# A minibinder at a strand edge of Rpa43

The target was Rpa43, a subunit of DNA-directed RNA polymerase I from *Schizosaccharomyces pombe*. Its site comprised a β-strand near the amino terminus and a neighbouring hydrophobic surface bordered by charged residues.

Target sequence: MPDLSLYKQTVDLYLSIAPGHSRDPLNAIQEHMDSMILSKLPRINGIVLAYDNIRFLEKSAKVMYDSPFSFIWVRVDVLVFSPKKGDCLEGKINLVSPSHIGLLILGIFNASIPRKSIPKDWIFIEPDTTEEQGRWKTNDGNILEPGKDLEFVVDGIQREAGLTMVQGTLANS

Starting binder, 76 residues: GSLEIRRLSPNRLEVRFRADGGEVVLLFEIDEEEREEDEREIKLRIALKTPNVSDALVVEAFLAAVSSREFREFLR

Predicted structure:
Amino acid sequence: MPDLSLYKQTVDLYLSIAPGHSRDPLNAIQEHMDSMILSKLPRINGIVLAYDNIRFLEKSAKVMYDSPFSFIWVRVDVLVFSPKKGDCLEGKINLVSPSHIGLLILGIFNASIPRKSIPKDWIFIEPDTTEEQGRWKTNDGNILEPGKDLEFVVDGIQREAGLTMVQGTLANS
Amino acid sequence: GSLEIRRLSPNRLEVRFRADGGEVVLLFEIDEEEREEDEREIKLRIALKTPNVSDALVVEAFLAAVSSREFREFLR
């Protein structure tokens, strides 16, 4: 799978500055941004990969009542893996179960196709041994198993138990 | 590992990453689609030019590339 769409986005964030960083608010914000790498943020529809061009939108940070932290609006450019609903992507299967198919996009990004998004006329074939994961058989007779490439349609991005995952569907094959 | 970055054109950046497991070559391309004048989003495409390398090496190369100064300048 050779191609992957990435997006540079400009976003506004309301970030805290710890008391120990009061003389260097830029460093405080850089630490925040560093902690966001490979994370999905509530206001960013995608996985943050990098950032640049931090700009303060206010002259001074606001001190909150009963908090040792102060807060400031910043504008920052972020590089995001942000697959859109309806995008066609390709991943390498790394998990096959009756309940879902798990994949890695470019070896980096987790994707999952839940059972409800697997065509109903496809058949799960139980493994021959306990060391194998089983297989899915398509209506055309193709076999889906770990190590195979699989094209899917993006249904969204989900965060599940602290993991960010592209949700995919095969239902409209 | 070593990282070599070459700007092939205003819209294309080639990244070569060399490490013990081999060489990874990535091509980044800015998609020229502009939606509106107030759009603050730039789409990138990425192509792996060395398909016979491990996934782990590709991840290492990719993260090194997007963290580089040259890559940030490419997006400005």

All structures and effects on binding described here were computed, not measured. In the starting model, the binder's fourth strand paired with the target backbone from Leu4 to Thr10. Its first helix lay against target Leu49, Leu79, Leu106 and Ile108, and its second reached target Asp52. Each variant was built on the running best and compared with it.

## The paired strand and its flanks

The first variant combined K43L and I46L. Binder Lys43 had rested against target Ser5 and Tyr7, while binder Ile46 had touched target Leu4 and hydrogen-bonded to its backbone. Predicted binding strength was lower than for the starting design, which was retained. No reliable pose emerged, so contacts could not explain the loss.

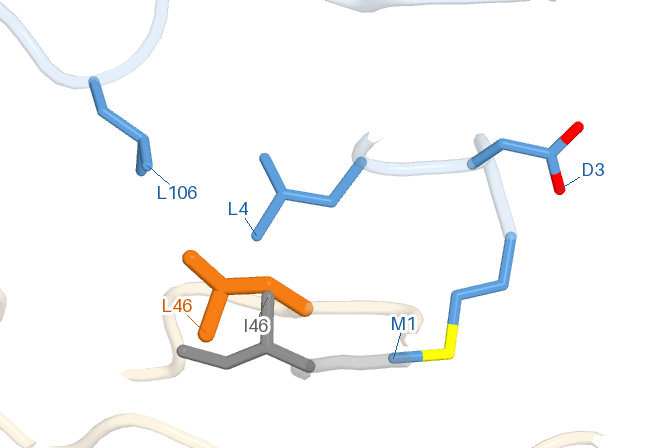
I46L, with the old side chain in gray, the new one in orange, and target Met1, Asp3, Leu4 and Leu106 in blue. Only one of the repeated predictions is pictured each time, with dashes for its possible hydrogen bonds; only those that persist from model to model count as bonds in the text.

E39R and R72K changed binder Glu39, a loop residue without a steady partner, and Arg72, which lay against target Asp52. Predicted affinity increased, and both substitutions were carried forward. Binder Arg39 formed a salt bridge with target Asp12 and a hydrogen bond to the backbone of target Thr10, while Lys72 kept the old contact. The loop's new bonds plausibly outweighed repulsion from nearby target Arg75, although neither substitution was tested alone.

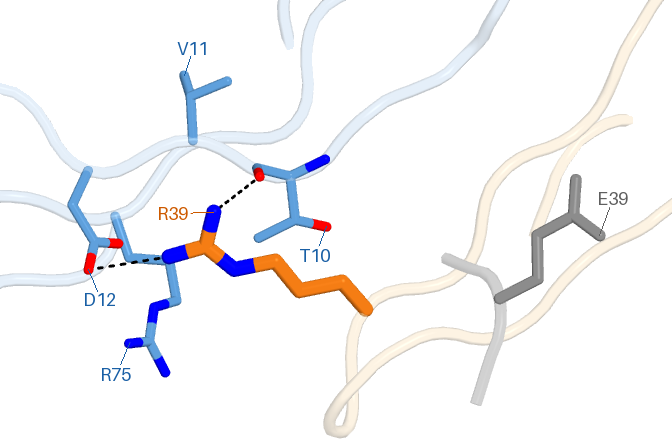
E39R near target Thr10, Val11, Asp12 and Arg75, with the old binder laid onto the new pose.

R40K and K43R exchanged basic side chains. Binder Arg40 had grazed target Lys8 through Thr10, and Lys43 had leaned on target Tyr7. Given this pair, the binder was predicted to bind about as well, and the running best stood. Arg43 preserved the contact with target Tyr7, while Lys40 sat near the like charge of target Lys8. Conserving charge and flexibility probably left the interface much as it was.

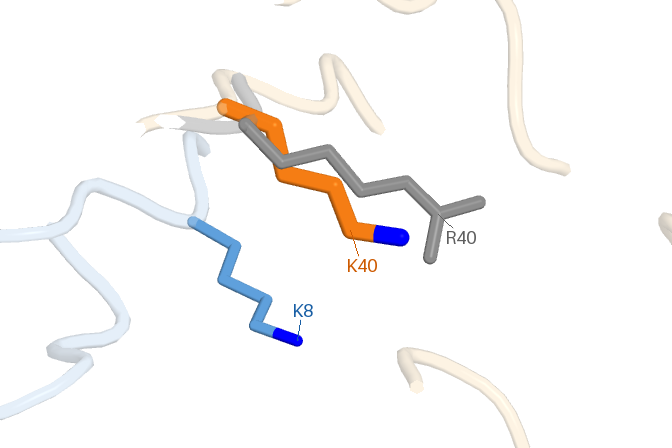
R40K beside target Lys8.

F28A and R45K altered binder Phe28, on the third strand with no steady target contact, and Arg45, which formed a salt bridge with target Asp3. The computed verdict was a large gain, and this variant became the running best. Ala28 made no steady contact either, Lys45 only brushed target Leu4 and Ser5, and some packing elsewhere disappeared. The contacts did not explain the gain, which may have arisen within the binder's own fold.

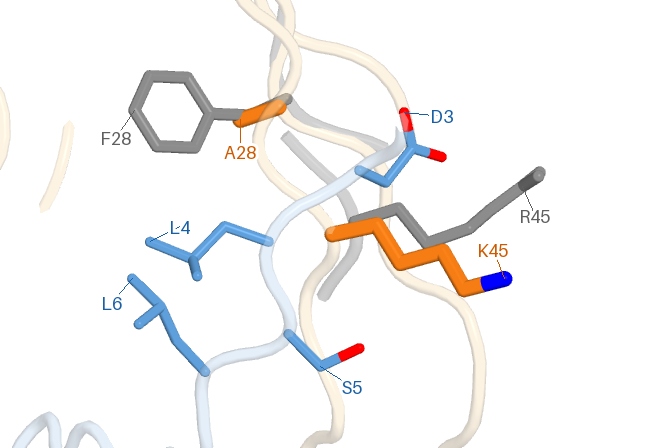
R45K and F28A, with target Asp3, Leu4, Ser5 and Leu6.

R39N and E41Y replaced binder Arg39, the partner of target Thr10 and Asp12, and Glu41, which skimmed target Lys8 through Thr10. The pair was expected to weaken binding and was set aside. Asn39 kept the bond to the target backbone but lost the salt bridge, while Tyr41 settled against target Gln9. The added packing apparently failed to repay the lost charge pair.

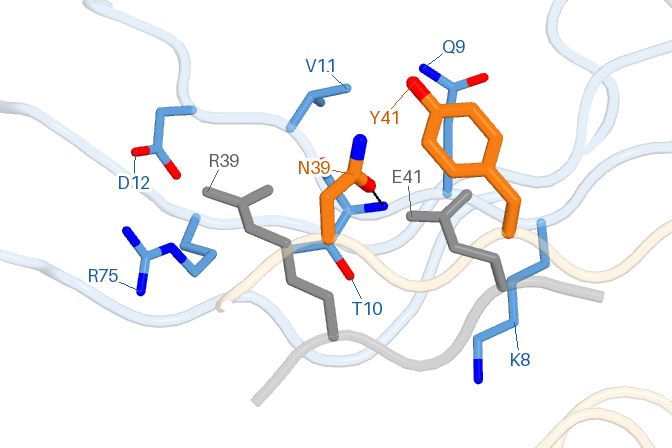
R39N and E41Y beside target Lys8 through Asp12 and Arg75.

K43Y, I46V and K72Y came together. Binder Lys43 had touched target Tyr7, Ile46 had engaged target Leu4 and Leu6, and Lys72 had met target Asp52 and the backbone of target Tyr51. The result was a large predicted loss of affinity. The model gave no dependable placement, so removal of the two positive charges was only one possible cause.

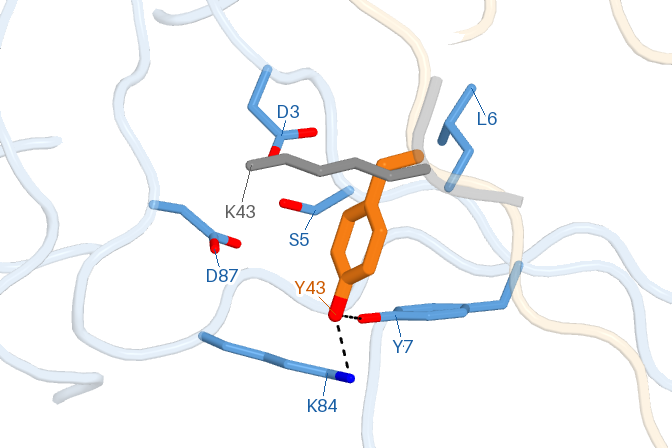
K43Y near target Asp3, Ser5, Tyr7, Lys84 and Asp87, with the old binder laid onto the new pose.

R40K and A47I changed two lightly engaged binder residues, Arg40 near target Lys8 and Thr10, and Ala47 near target Asp3. Modelled binding strength was probably lower than for the running best, which stayed in place. Ile47 pressed against target Asp3, but binder Arg39 lost its backbone bond and the first helix lost contacts with target Gly107 and Ile108. Gains along the strand may have come at the helix's expense.

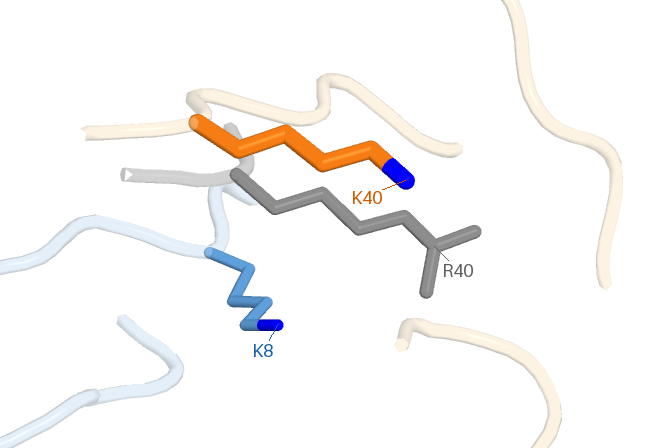
R40K and the neighbouring target Lys8.

## The helices and the strand's hydrophobic face

D55N and R76N neutralised binder Asp55, in slight contact with target Lys92, and Arg76, salt-bridged to target Asp52. Predicted affinity decreased sharply, and neither was kept. Asn55 lay against target Gly107, and Asn76 scarcely reached target Lys8. Poorer charge complementarity was a reasonable explanation, though it could not be assigned to either position.

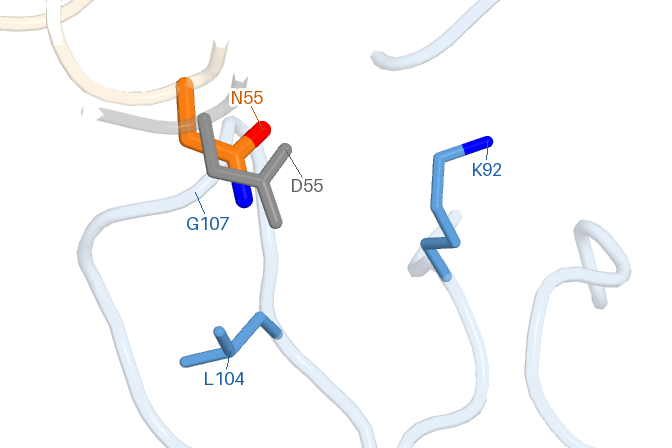
D55N with target Lys92, Leu104 and Gly107.

L44T was paired with R76N. Binder Leu44 had met target Leu6 through both packing and a backbone hydrogen bond, while Arg76 had bridged to target Asp52. With these substitutions, the binder was predicted to bind far worse. Its position was uncertain, but a short, polar threonine would plausibly cover target Leu6 poorly, and asparagine could not form the salt bridge.

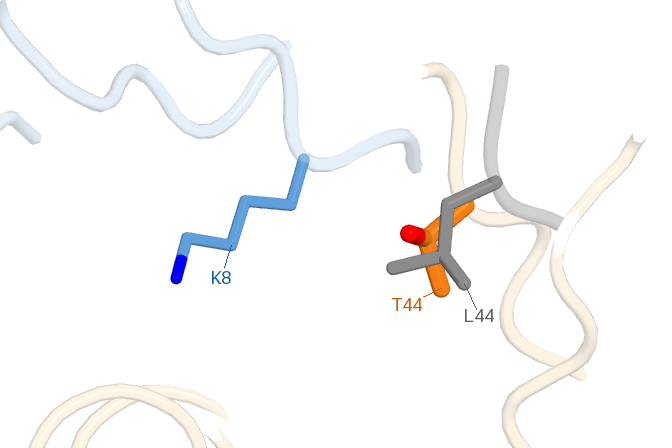
L44T with target Lys8, the old binder laid onto the new pose.

Another variant carried E41H, I42W and F71R. Binder Ile42 had paired with target Lys8 and rested against it, Glu41 had grazed the same strand, and Phe71 had just reached target Leu79. The predicted verdict was a large loss. No trustworthy complex was obtained; tryptophan may have crowded the strand, or arginine may have disturbed hydrophobic packing around the second helix.

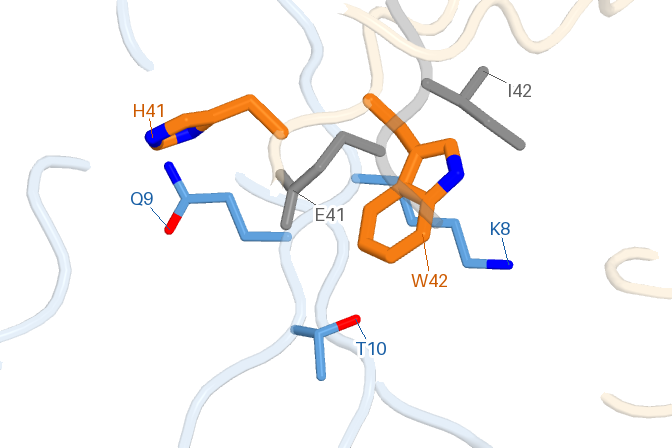
I42W and E41H beside target Lys8, Gln9 and Thr10.

R40K and I46L altered binder Arg40, loosely touching target Lys8 and Thr10, and Ile46, which bonded to target Leu4 and contacted target Leu6. The prediction was that binding probably weakened, so the running best remained. Leu46 kept the backbone bond and touched both target leucines, while Lys40 bonded to target Thr10. Repulsion from target Lys8, or the separation of binder Phe62 from target Ile108, may have offset these additions.

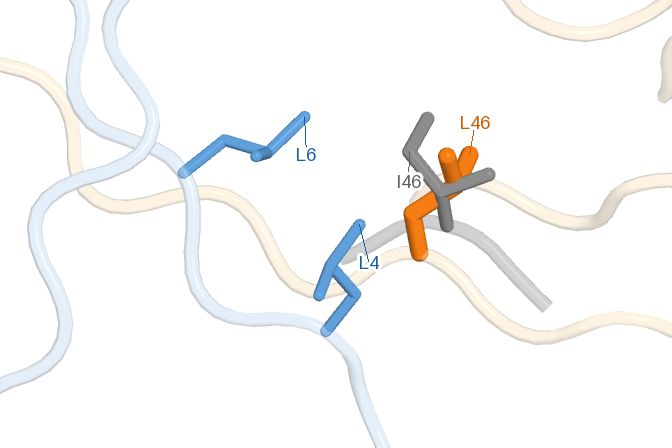
I46L with target Leu4 and Leu6.

R40K and I46L were then combined with K43L, which also replaced the binder lysine lying on target Tyr7. This gave a large predicted loss against the running best, with no credible pose. Only K43L distinguished this variant from the preceding one, suggesting that leucine suited binder position 43 poorly. A long, basic side chain could both lie along target Tyr7 and tolerate the polar surroundings.

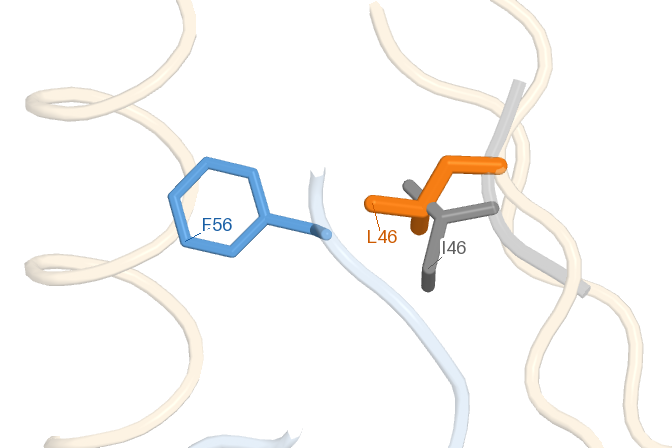
I46L with target Phe56, the old binder laid onto the new pose.

D38E, K43L and I46L changed binder Asp38, salt-bridged to target Arg75, along with the partners of target Tyr7, Leu4 and Leu6. Computed binding strength was far lower than for the running best. The new contacts could not be resolved, but the outcome agreed with the losses of the other variants containing K43L.

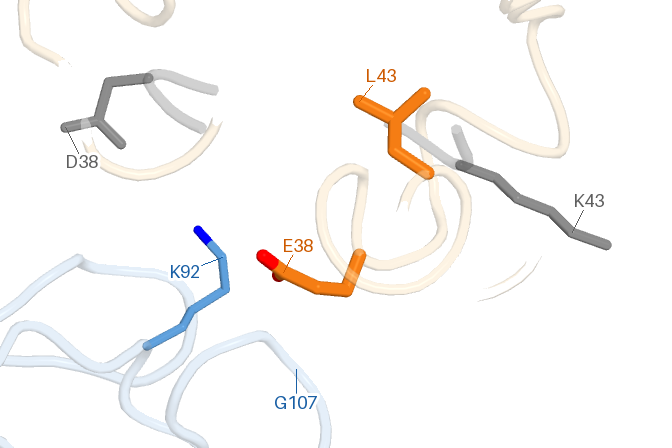
D38E and K43L with target Lys92 and Gly107, the old binder laid onto the new pose.

I42H and L44H replaced binder Ile42 and Leu44, which had paired with and packed against target Lys8 and Leu6, respectively. Predicted affinity fell steeply, and the variant was dropped. No settled pose was found. Polar rings were presumably poor replacements for aliphatic side chains beside a leucine and the hydrocarbon stem of a lysine.

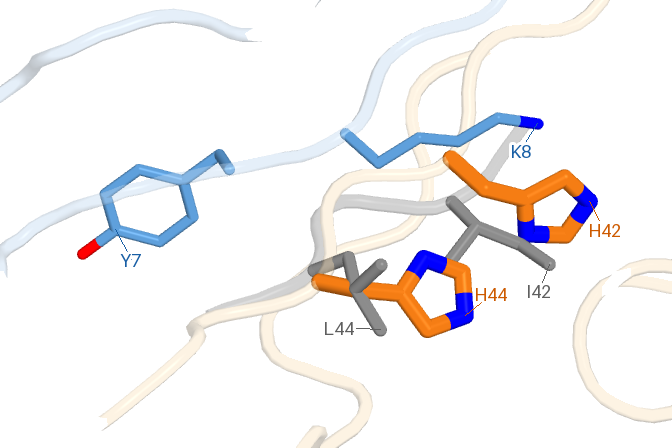
L44H and I42H near target Tyr7 and Lys8, with the old binder laid onto the new pose.

## The first helix and the adjoining strand

A47V, D55H and F62Y were introduced together. Binder Ala47 and Asp55 had lightly touched target Asp3 and Lys92, respectively, while Phe62 sat among target Leu6, Leu49, Leu106 and Ile108. So altered, the binder was expected to bind far worse, and the running best was unchanged. Tyr62 hydrogen-bonded to the backbone of target Leu49, His55 bonded to target Ile108 and Asn110, and Val47 had no steady partner. The pose shifted, breaking the binder loop's bonds to target Thr10 and Arg75. Accommodating new polar groups on the hydrophobic surface may have displaced the binder.

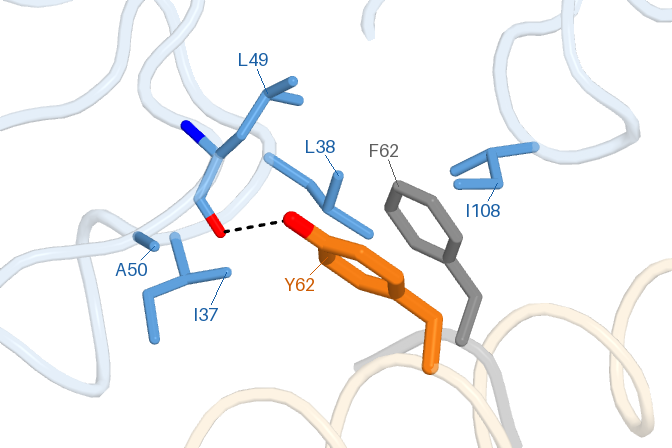
F62Y among target Ile37, Leu38, Leu49, Ala50 and Ile108.

R40K, V59G and S67N changed binder Arg40, which grazed target Lys8 and Thr10; Val59, which covered target Gly107 and Ile108; and Ser67, which lacked a steady partner. The computed verdict was a gain, and all three were carried forward. Gly59 made a backbone-to-backbone hydrogen bond with target Leu106, and Asn67 bonded to the backbone of target Leu49 and touched target Ala50. Lys40 now paired with target Lys8, reflecting a two-residue shift in strand register, while binder Arg39 lost its backbone bond and Arg76 its salt bridge. Removing the valine side chain perhaps let the helix approach more closely, but no substitution was isolated.

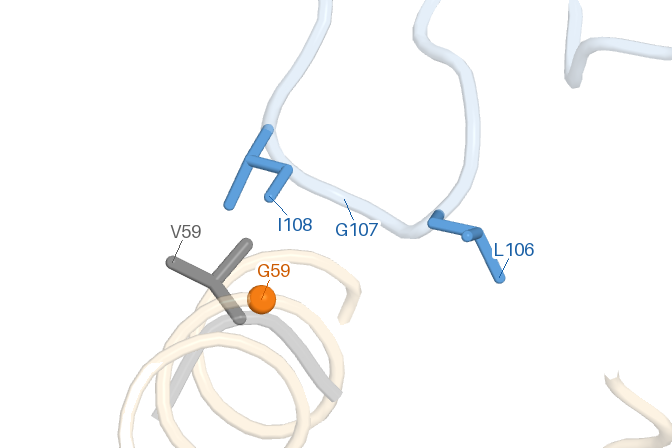
V59G beside target Leu106, Gly107 and Ile108.

K40V and K43R replaced binder Lys40, paired with target Lys8, and Lys43, which now touched target Asp3 and hydrogen-bonded to target Ser5. They were expected to leave binding about as it was and were not adopted. Val40 retained the backbone pairing, and Arg43 added salt bridges to target Asp3 and Asp87, while binder Asp55 left target Leu104. The extra bridges brought no evident benefit, possibly because exposed charges were already well solvated.

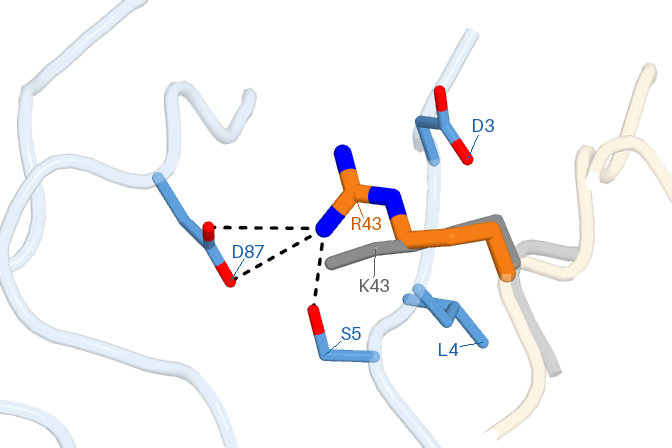
K43R with target Asp3, Leu4, Ser5 and Asp87.

## The interface as a whole

The best design carried F28A, E39R, R40K, R45K, V59G, S67N and R72K. It was predicted to bind far better than the start, with a confidently modelled interface.

Final sequence: GSLEIRRLSPNRLEVRFRADGGEVVLLAEIDEEEREEDRKEIKLKIALKTPNVSDALVGEAFLAAVNSREFKEFLR

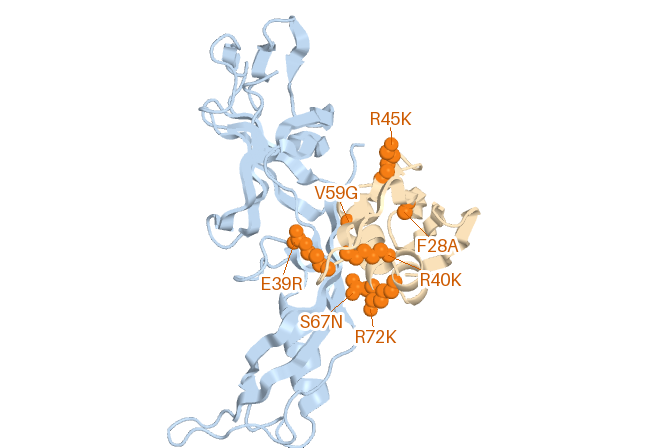
The final complex, with the target in pale blue, the binder in pale orange and side chains differing from the start as orange spheres.

The predictions favored a binder strand whose positions 40, 42 and 44 paired with the backbone of target Lys8, Leu6 and Leu4. They favored aliphatic side chains at binder positions 42 and 44 and lysine or arginine at 43, whereas 40 accepted lysine or valine. In the helices, the preferred design set Phe62, Leu63 and Val66 against the target's hydrophobic surface, with Asp55 facing target Lys92 and Lys72 facing target Asp52. Binder Arg39, Ala28 with Lys45, and Gly59 with Asn67 were favored only as parts of combinations.

The clearest residue to avoid was leucine at binder position 43. The predictions also disfavored combinations that put polar or bulky aromatic residues at 42 or 44, removed the acid at 55, or added a hydroxyl to Phe62. They tended to favor designs that kept strand and helix seated together over those that merely added local contacts.